Designing a minibinder against a PBP domain-containing protein

The target is a PBP domain-containing protein from a Pseudomonadota bacterium.

Target sequence: MILSKHLSLFFLLLTLLSNRVEAADFVVVVNKENPIESLYKSEVKNIFLGKKIFWSDGHGIDVLLQTDGDVHRGFVLEILSKSPRQLSIYWLQELFSGKAMLPKEYPDDQSVKNEVAANPAAIGYIDILQLDDTVRGIQLK

Starting binder sequence: QDPFKELIEEHEKMSPETQEREMKKYQKAWKEYFGPQQEPEDENIDEDKLEEVVEKVKELRKKDEAQ

A model of the two together, with the target as the first chain:
Amino acid sequence: MILSKHLSLFFLLLTLLSNRVEAADFVVVVNKENPIESLYKSEVKNIFLGKKIFWSDGHGIDVLLQTDGDVHRGFVLEILSKSPRQLSIYWLQELFSGKAMLPKEYPDDQSVKNEVAANPAAIGYIDILQLDDTVRGIQLK
Amino acid sequence: QDPFKELIEEHEKMSPETQEREMKKYQKAWKEYFGPQQEPEDENIDEDKLEEVVEKVKELRKKDEAQ
């Protein structure tokens, strides 16, 4: 009886922990030739909403989104304070008003890494567990 | 099921030339509903109104295909 209660509580705690990480931890990534090692969260937000469109050296920023998934939901909620649907609405509004072109969407972490590695202007996000030495991970401050 | 996501996905599959033609439809529908200088509000856009703009774009596409 007592052992069964502790096992149930332990399983409940594991379930609660799993539910709290349903959105995957992410890392923001840039090309290895980009010298930036850290960005403020507010700077990343402005980049991914098209409000900051140039790197400090004057190059244009190529923003990469992912299609829907745990990494996309985690990034958009944490950084942009939006649901995926709210982000779609935001960008549709920018497109319809003629203010911007849509950022390109990529289906998975590997396709984001491939584009970031090939494009010095690119910025994207991936599962932190998928970070490798083909791209540079940005520290959020 | 999400008409906004659906339209975004359709747009992204288009060639650059088709995207440019579709942009004119988007801007026309937007101006008819919101007016020529409607700034996007932060998170306060009326989703029902935006959905009506999406439906107008679909109507314009059907008219082009019928002619």

All structures and changes in binding described here come from prediction, not from measurement.

What happens if the starting design, our first template, receives M23S+Y26V+D42E? In the binder's second helix, Met23 rests against the target's Leu95, and Tyr26 against Leu95 and Phe96, while the binder's loop residue Asp42 only grazes the target's Gln93. The variant underperforms in silico, and its placement is too uncertain to read contacts from. Shrinking two side chains that cover a hydrophobic surface is a plausible cause, though the mutations cannot be separated.

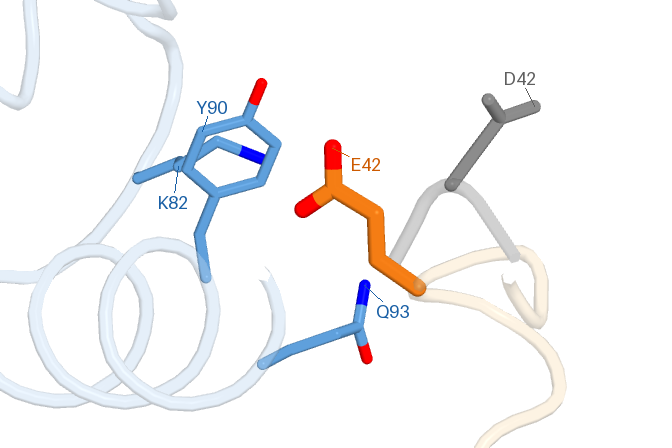
D42E, laid onto the template's pose near the target's Lys82, Tyr90 and Gln93, with the old side chain gray, the new one orange and target residues blue. In every panel, a dashed line is a polar contact in that particular model; the text goes by what most predictions agree on, which may be fewer bonds.

How does E47R fare? Glu47, in the binder's third helix, forms a salt bridge with the target's Arg85 and leans on its Ile89. The mutation is predicted to weaken binding. No reliable pose emerges, but an arginine facing another arginine would be expected to turn attraction into repulsion.

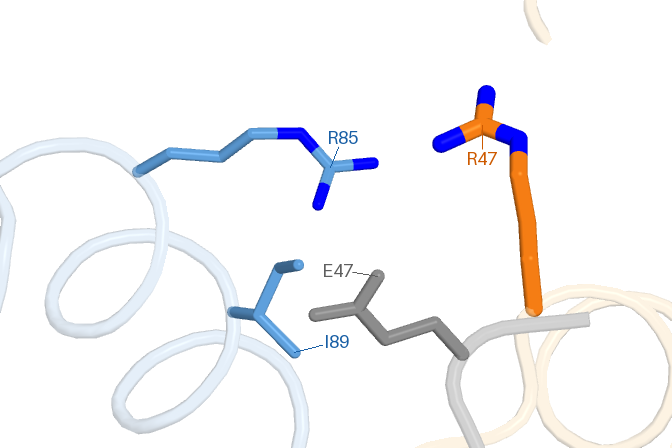
E47R beside the target's Arg85 and Ile89.

What about L7I+Y26P+Q27R? Leu7, in the binder's first helix, touches the target's Phe96; binder Tyr26 covers Leu95 and Phe96, and binder Gln27 meets the target's Gly98. The combination is computed to be unfavorable and yields no dependable complex. Proline is a natural suspect, since it removes the aromatic ring and lacks the backbone NH that a helix needs, but the other mutations may contribute.

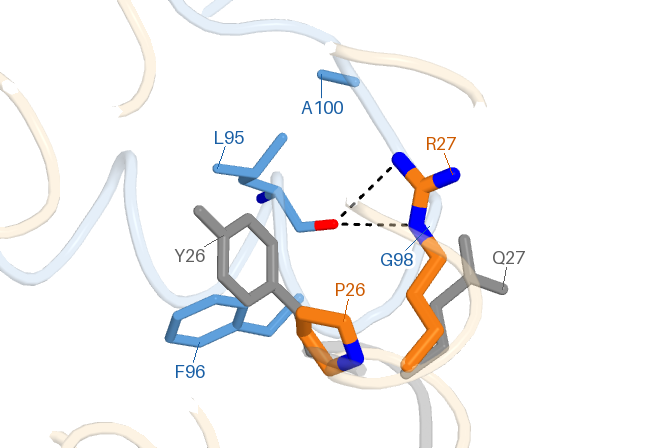
Y26P and Q27R near the target's Leu95, Phe96, Gly98 and Ala100.

Where does D2E+F4L+V54I take us? The binder's Asp2 pairs with the target's Arg85, its Phe4 lies across Arg85, Ile89 and Leu92, and its Val54 touches Phe96. This set is predicted to destabilize the complex, leaving the binder's position unresolved. Each swap keeps charge or hydrophobicity, so shape may be the issue: leucine, for instance, cannot spread as widely as a phenyl ring.

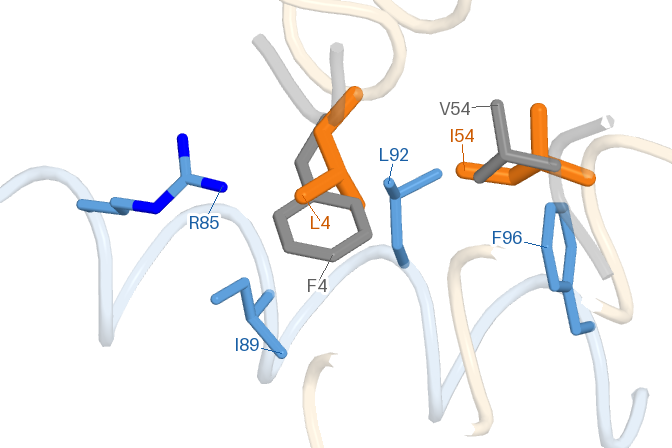
F4L and V54I with the target's Arg85, Ile89, Leu92 and Phe96.

Suppose the binder's Leu7, which sits against the target's Phe96, changes alone: what does L7H do? It is predicted to be deleterious. There is no trustworthy pose to inspect, but histidine's polar nitrogens would probably lose contact with water here without finding hydrogen-bond partners.

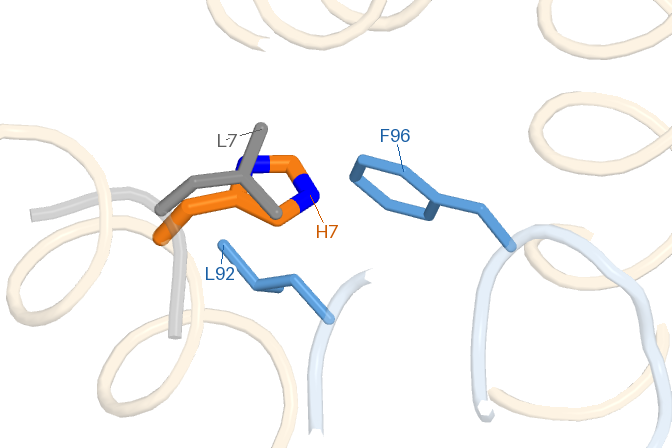
L7H next to the target's Leu92 and Phe96.

What of V53L, in the binder's third helix, where valine also contacts the target's Phe96? It outperforms the starting design in silico and becomes the template. Leu53 keeps the Phe96 contact, binder Val57 joins it, and binder Leu50 shifts from Phe96 to the target's Leu92. Binder His11 loses touch with the target's Leu95, and binder Glu41 gives up a backbone hydrogen bond to Gln93. Leucine reaches farther than valine and suits a helix better, so it probably improves the fit around the ring.

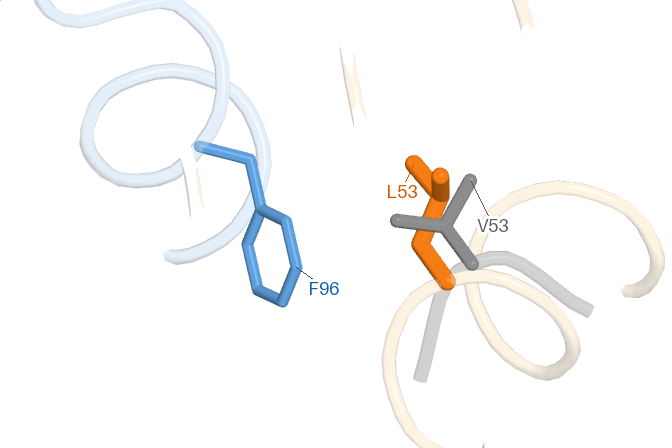
V53L against the target's Phe96.

In this template, binder Leu7 touches both Leu92 and Phe96 of the target. What follows from L7F? The mutation is predicted to strengthen binding and is carried forward. Phe7 keeps both partners, and binder Lys5 gains a hydrogen bond to the backbone of the target's Thr67, although binder Glu9 and Glu12 now lie near the like-charged target Glu105. A larger nonpolar face likely fills this site better. Given the histidine result, a ring alone seems insufficient; it should also be hydrophobic.

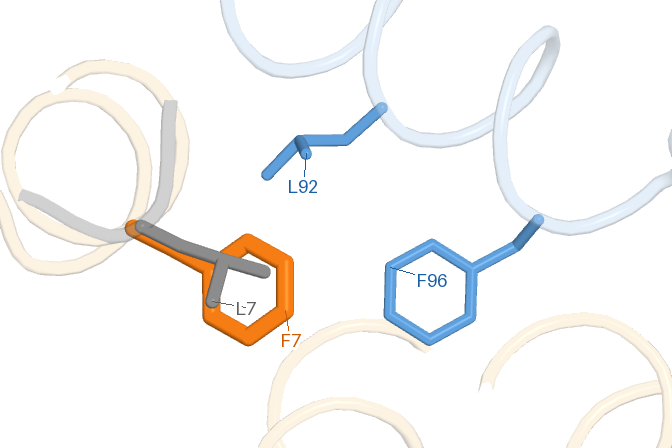
L7F with the target's Leu92 and Phe96.

How would you judge H11K+E43P+N44P? The binder's His11 contacts the target's Leu95 and Leu102, while in the binder's loop Glu43 brushes the target's Leu49 and Lys82, and Asn44 brushes Gln93. The variant is computed to be strongly unfavorable, with no credible placement on the target. A charge beside two leucines could be costly, as could consecutive prolines constraining the loop; this round cannot tell us which.

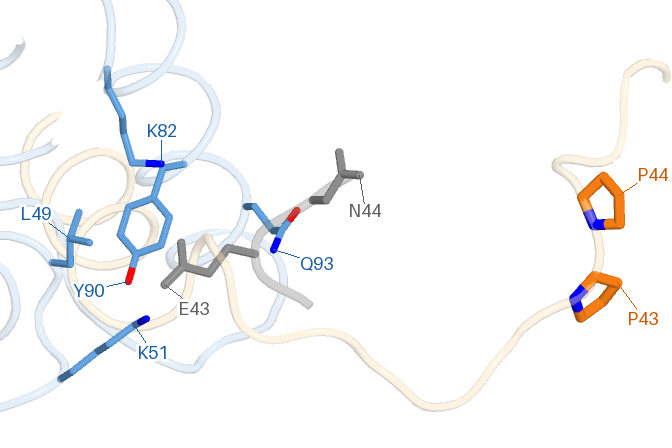
E43P and N44P, laid onto the template's pose near the target's Leu49, Lys51, Lys82, Tyr90 and Gln93.

What does W30H do in the binder's second helix, where tryptophan spans the target's Gln93, Phe96 and Ser97? It underperforms the template in silico. His30 still reaches Phe96 and Ser97 but not Gln93, which binder Pro40 also loses. The smaller, more polar ring probably covers this end of the target helix less well.

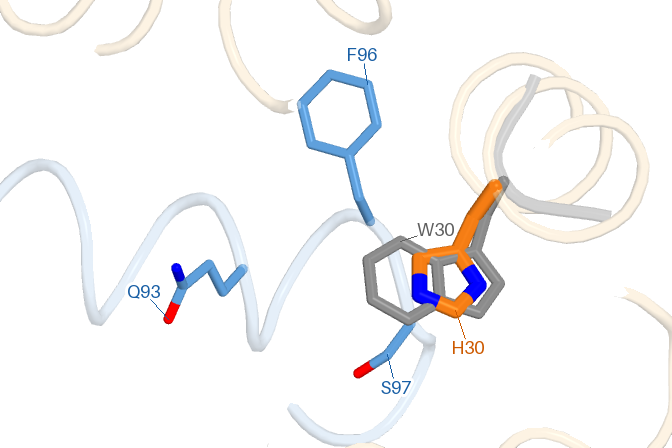
W30H beside the target's Gln93, Phe96 and Ser97.

And Q38P, at a binder loop position with no lasting contact with the target? It is predicted to be neutral, so the template stays. Pro38 makes no steady contact either, which may be why it is tolerated. Elsewhere, binder Lys5 settles against the target's Thr67, binder Glu12 moves away from Glu105 and binder Pro40 leaves Gln93, with little net effect.

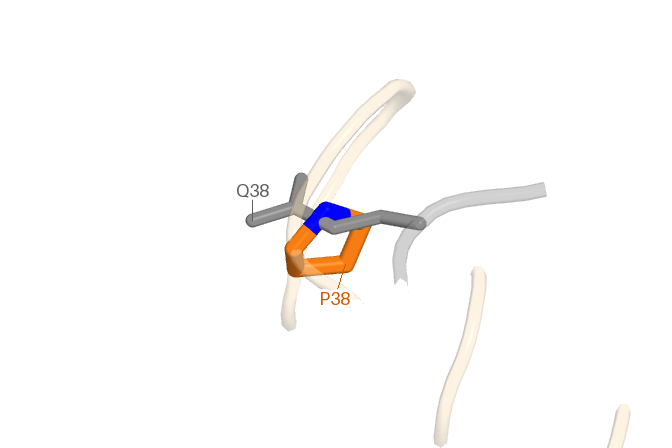
Q38P, with no target residue close enough to be drawn.

Back at the binder's Leu53, which lies against the target's Phe96, what comes of L53E? It is predicted to destabilize the complex severely. Glu53 still touches Phe96, so contact alone is not enough. The likely cost is burying a carboxylate where valine served and leucine served better.

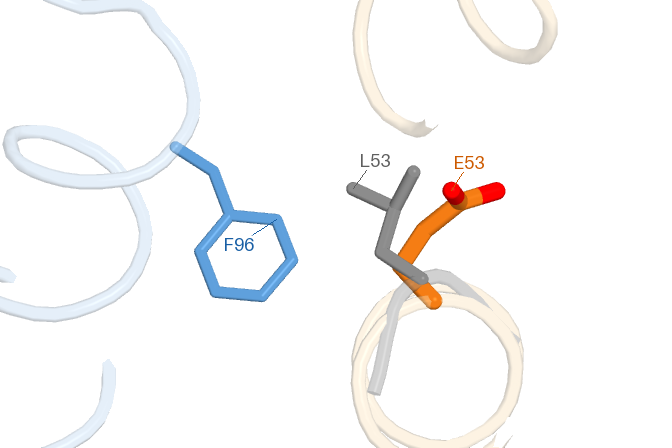
L53E against the target's Phe96.

The binder's Glu12 touches the target's Glu105, placing two negative charges together. What is the effect of E12A? In silico it performs about as well as the template and is not kept. Ala12 has no steady partner, and binder Pro40 loses the target's Gln93. Perhaps water already screens the repulsion, or the relief is offset by lost contact.

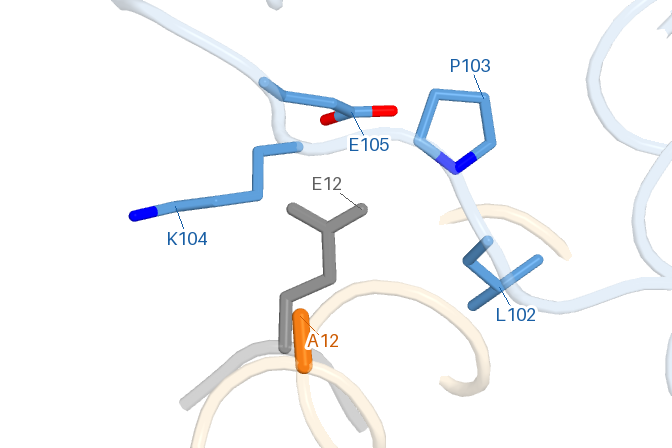
E12A near the target's Leu102, Pro103, Lys104 and Glu105.

What about D2T, near the binder's N-terminus, where aspartate forms a salt bridge with the target's Arg85? This mutation is predicted to weaken binding. Thr2 only skims Arg85, and binder Lys5 loses its hydrogen bond to the target's Thr67. An uncharged side chain presumably holds this end of the binder less firmly.

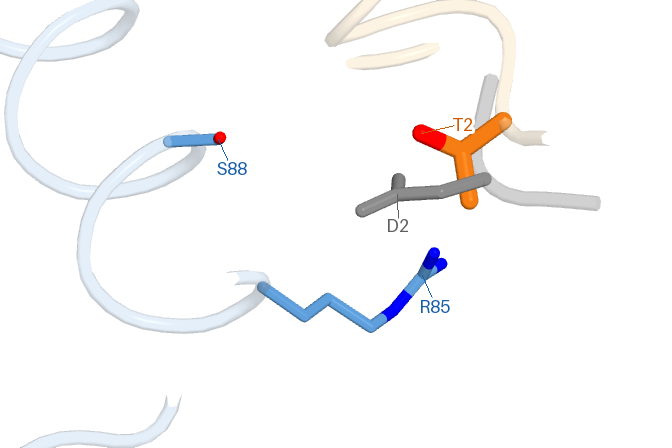
D2T with the target's Arg85 and Ser88.

How does E43D compare, given that the binder's Glu43 lightly touches the target's Leu49 and Lys82? It is predicted to be neutral and is left behind, even though Asp43 forms a salt bridge with Lys82. An ion pair on a loop may gain little once the costs of shedding water and losing mobility are paid.

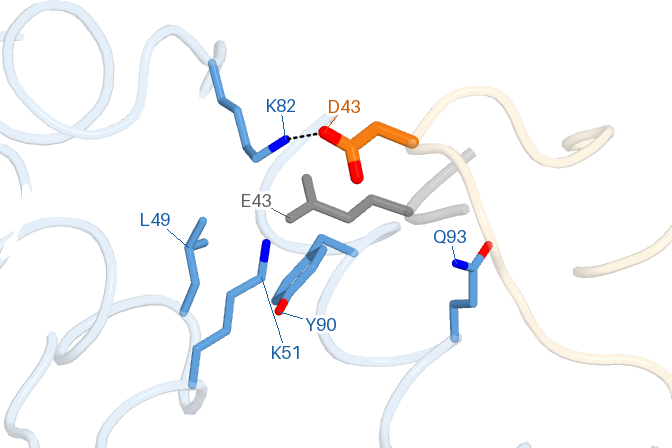
E43D near the target's Leu49, Lys51, Lys82, Tyr90 and Gln93.

What would you expect from L50K, where leucine in the binder's third helix nestles against the target's Ile89 and Leu92? The mutation is predicted to be highly deleterious, and the binder finds no convincing pose. Lysine probably brings a charge into the hydrophobic center of the interface with nothing to neutralize it.

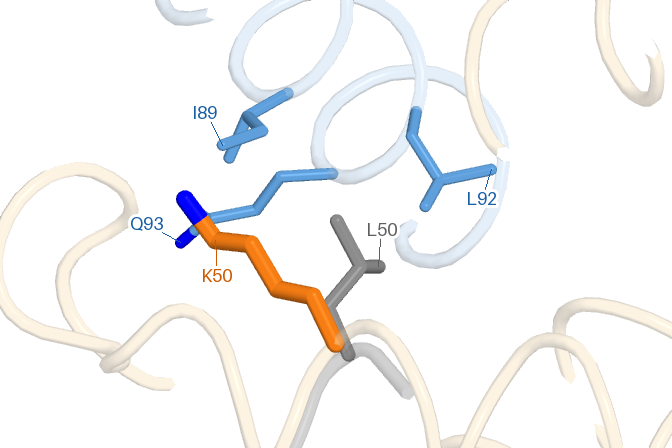
L50K beside the target's Ile89, Leu92 and Gln93.

What does M23K+Q38P+E39D bring? Binder Met23 contacts the target's Leu95, binder Gln38 has no steady partner, and binder Glu39 forms a salt bridge with the target's Lys99. Together the mutations are predicted to stabilize the complex, and all three enter the template. Lys23 hydrogen-bonds to the backbone of Lys99, Pro38 now lies against the target's Gln93, Phe96 and Ser97, and Asp39 merely grazes Gln93. Binder Asp2 trades Arg85 for a hydrogen bond to the target's Ser88, which binder Phe4 also reaches, while binder Ile8 and His11 leave the target's Leu102. Since Q38P alone was neutral in silico, its companions may help the loop settle, but no single mutation can take the credit.

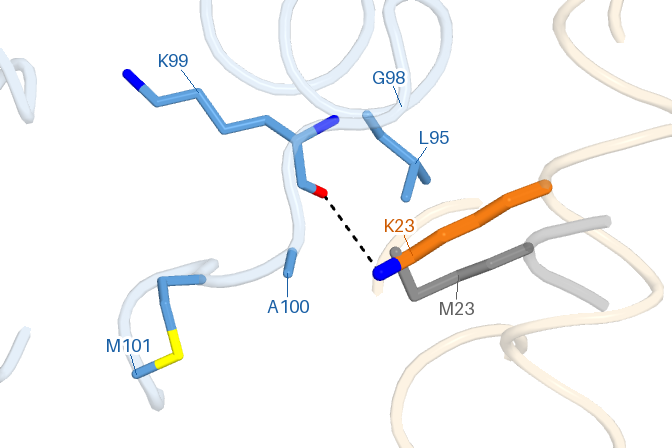
M23K near the target's Leu95, Gly98, Lys99, Ala100 and Met101.

Where does K5T+H11L+D39S lead? Binder Lys5 lies against the target's Thr67, hydrogen-bonds to its backbone and pairs with Glu105; binder His11 touches Leu95, and binder Asp39 skims Gln93. The variant underperforms in silico by a wide margin. Thr5 bonds to the target's Ser88 instead, Leu11 moves to Leu102, and Ser39 still only skims Gln93. Binder Asp2 returns to Arg85 and binder Ile8 to Leu102, but binder Phe7 loses a contact it had with Leu95. The first helix seems to shift, possibly for want of the lysine's reach and charge.

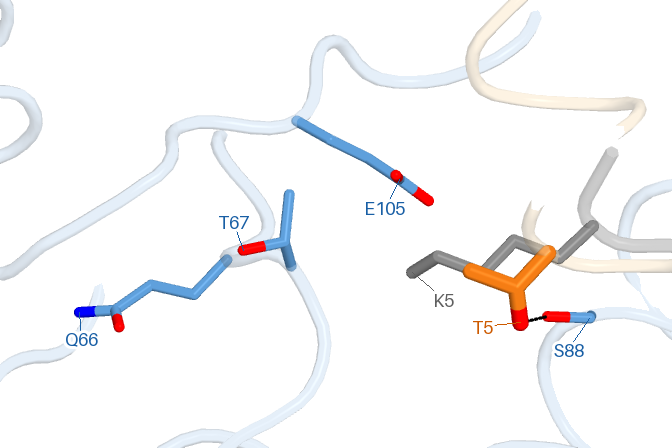
K5T with the target's Gln66, Thr67, Ser88 and Glu105.

How about I8F+D42E+E47T? Binder Ile8 fits against the target's Ser88, Trp91 and Leu92, binder Asp42 brushes Gln93, and binder Glu47 pairs with Arg85 while touching Ile89. The set is predicted to weaken binding greatly. Phe8 keeps Trp91 but exchanges Ser88 and Leu92 for Leu102, Glu42 remains marginal, and Thr47 loses the salt bridge and scarcely reaches Ile89. Binder Asp2 and Phe4 also leave Ser88. The bulky ring may displace the first helix, and the missing charge pair may add to the damage.

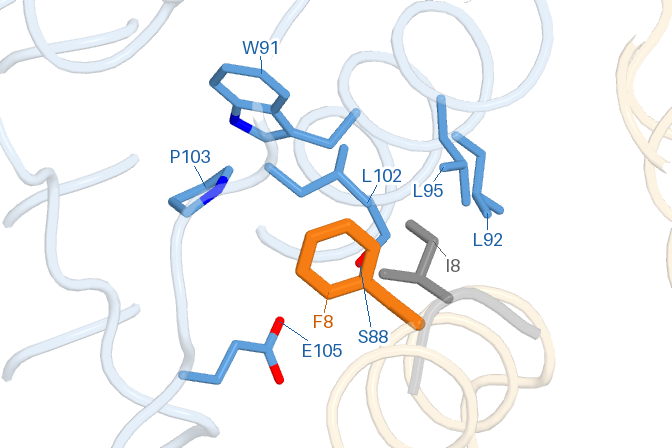
I8F among the target's Ser88, Trp91, Leu92, Leu95, Leu102 and Glu105.

What is the verdict on H11L+Y26L+E47Q? Binder His11 touches the target's Leu95, binder Tyr26 covers Leu95 and Phe96, and binder Glu47 engages Arg85 and Ile89. This combination is computed to be very unfavorable. Leu11 keeps Leu95, Leu26 retains only Phe96, and Gln47 stays on Ile89 but offers Arg85 a hydrogen bond in place of a salt bridge. Binder Gln27 gains Phe96, yet binder Phe7 and Val57 both lose it, and Phe7 leaves Leu95 too. Looser hydrophobic packing and the lost charge are both plausible causes.

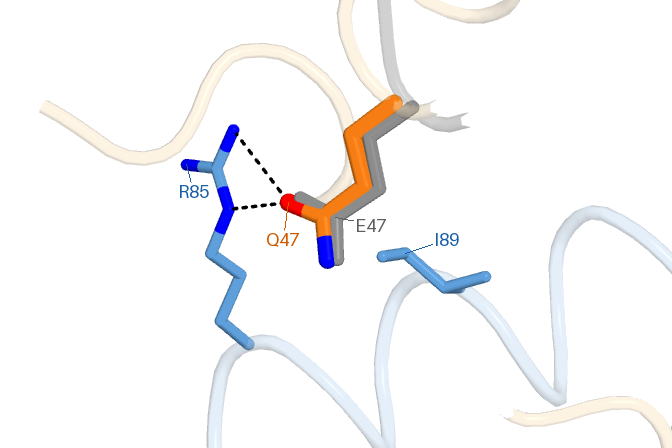
E47Q beside the target's Arg85 and Ile89.

The best design overall therefore carries L7F+M23K+Q38P+E39D+V53L. It far outperforms the starting design in silico, and its interface is predicted with confidence.

Final binder sequence: QDPFKEFIEEHEKMSPETQEREKKKYQKAWKEYFGPQPDPEDENIDEDKLEELVEKVKELRKKDEAQ

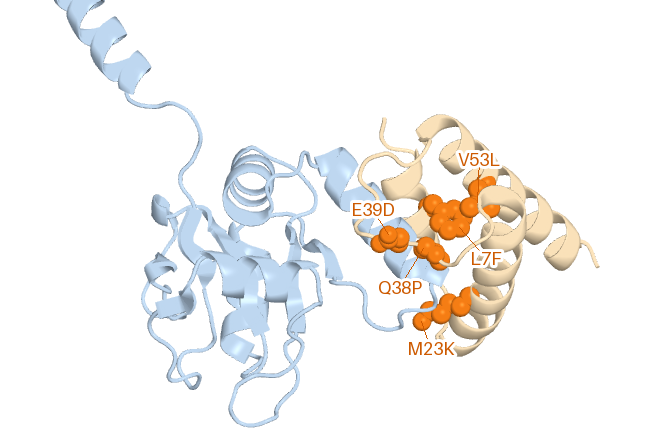
The whole final complex, with the target pale blue, the binder pale orange and the side chains that differ from the start as orange spheres.

So what does this target want? The predictions favor hydrophobic cover for its helix from Arg85 to Ser97, above all Ile89, Leu92, Leu95 and Phe96. On the binder, single mutations support phenylalanine at 7, tryptophan at 30 and leucine at 50 and 53. Phe4, Ile8, His11 and Tyr26 also appear worth keeping, though they were changed only in combinations.

Around that center, the predictions favor acidic binder residues at 47, facing the target's Arg85, and at 2, near Arg85 and Ser88. More tentatively, they favor lysine at 5 for the target's Thr67 and Glu105, and Lys23 together with Pro38 and Asp39 near the far end of the target helix. They give little reward for adding a loop salt bridge or removing a peripheral like charge. What they argue against is a positive charge facing Arg85, smaller replacements for the aromatic side chains and, most clearly, charged or polar groups in the hydrophobic center.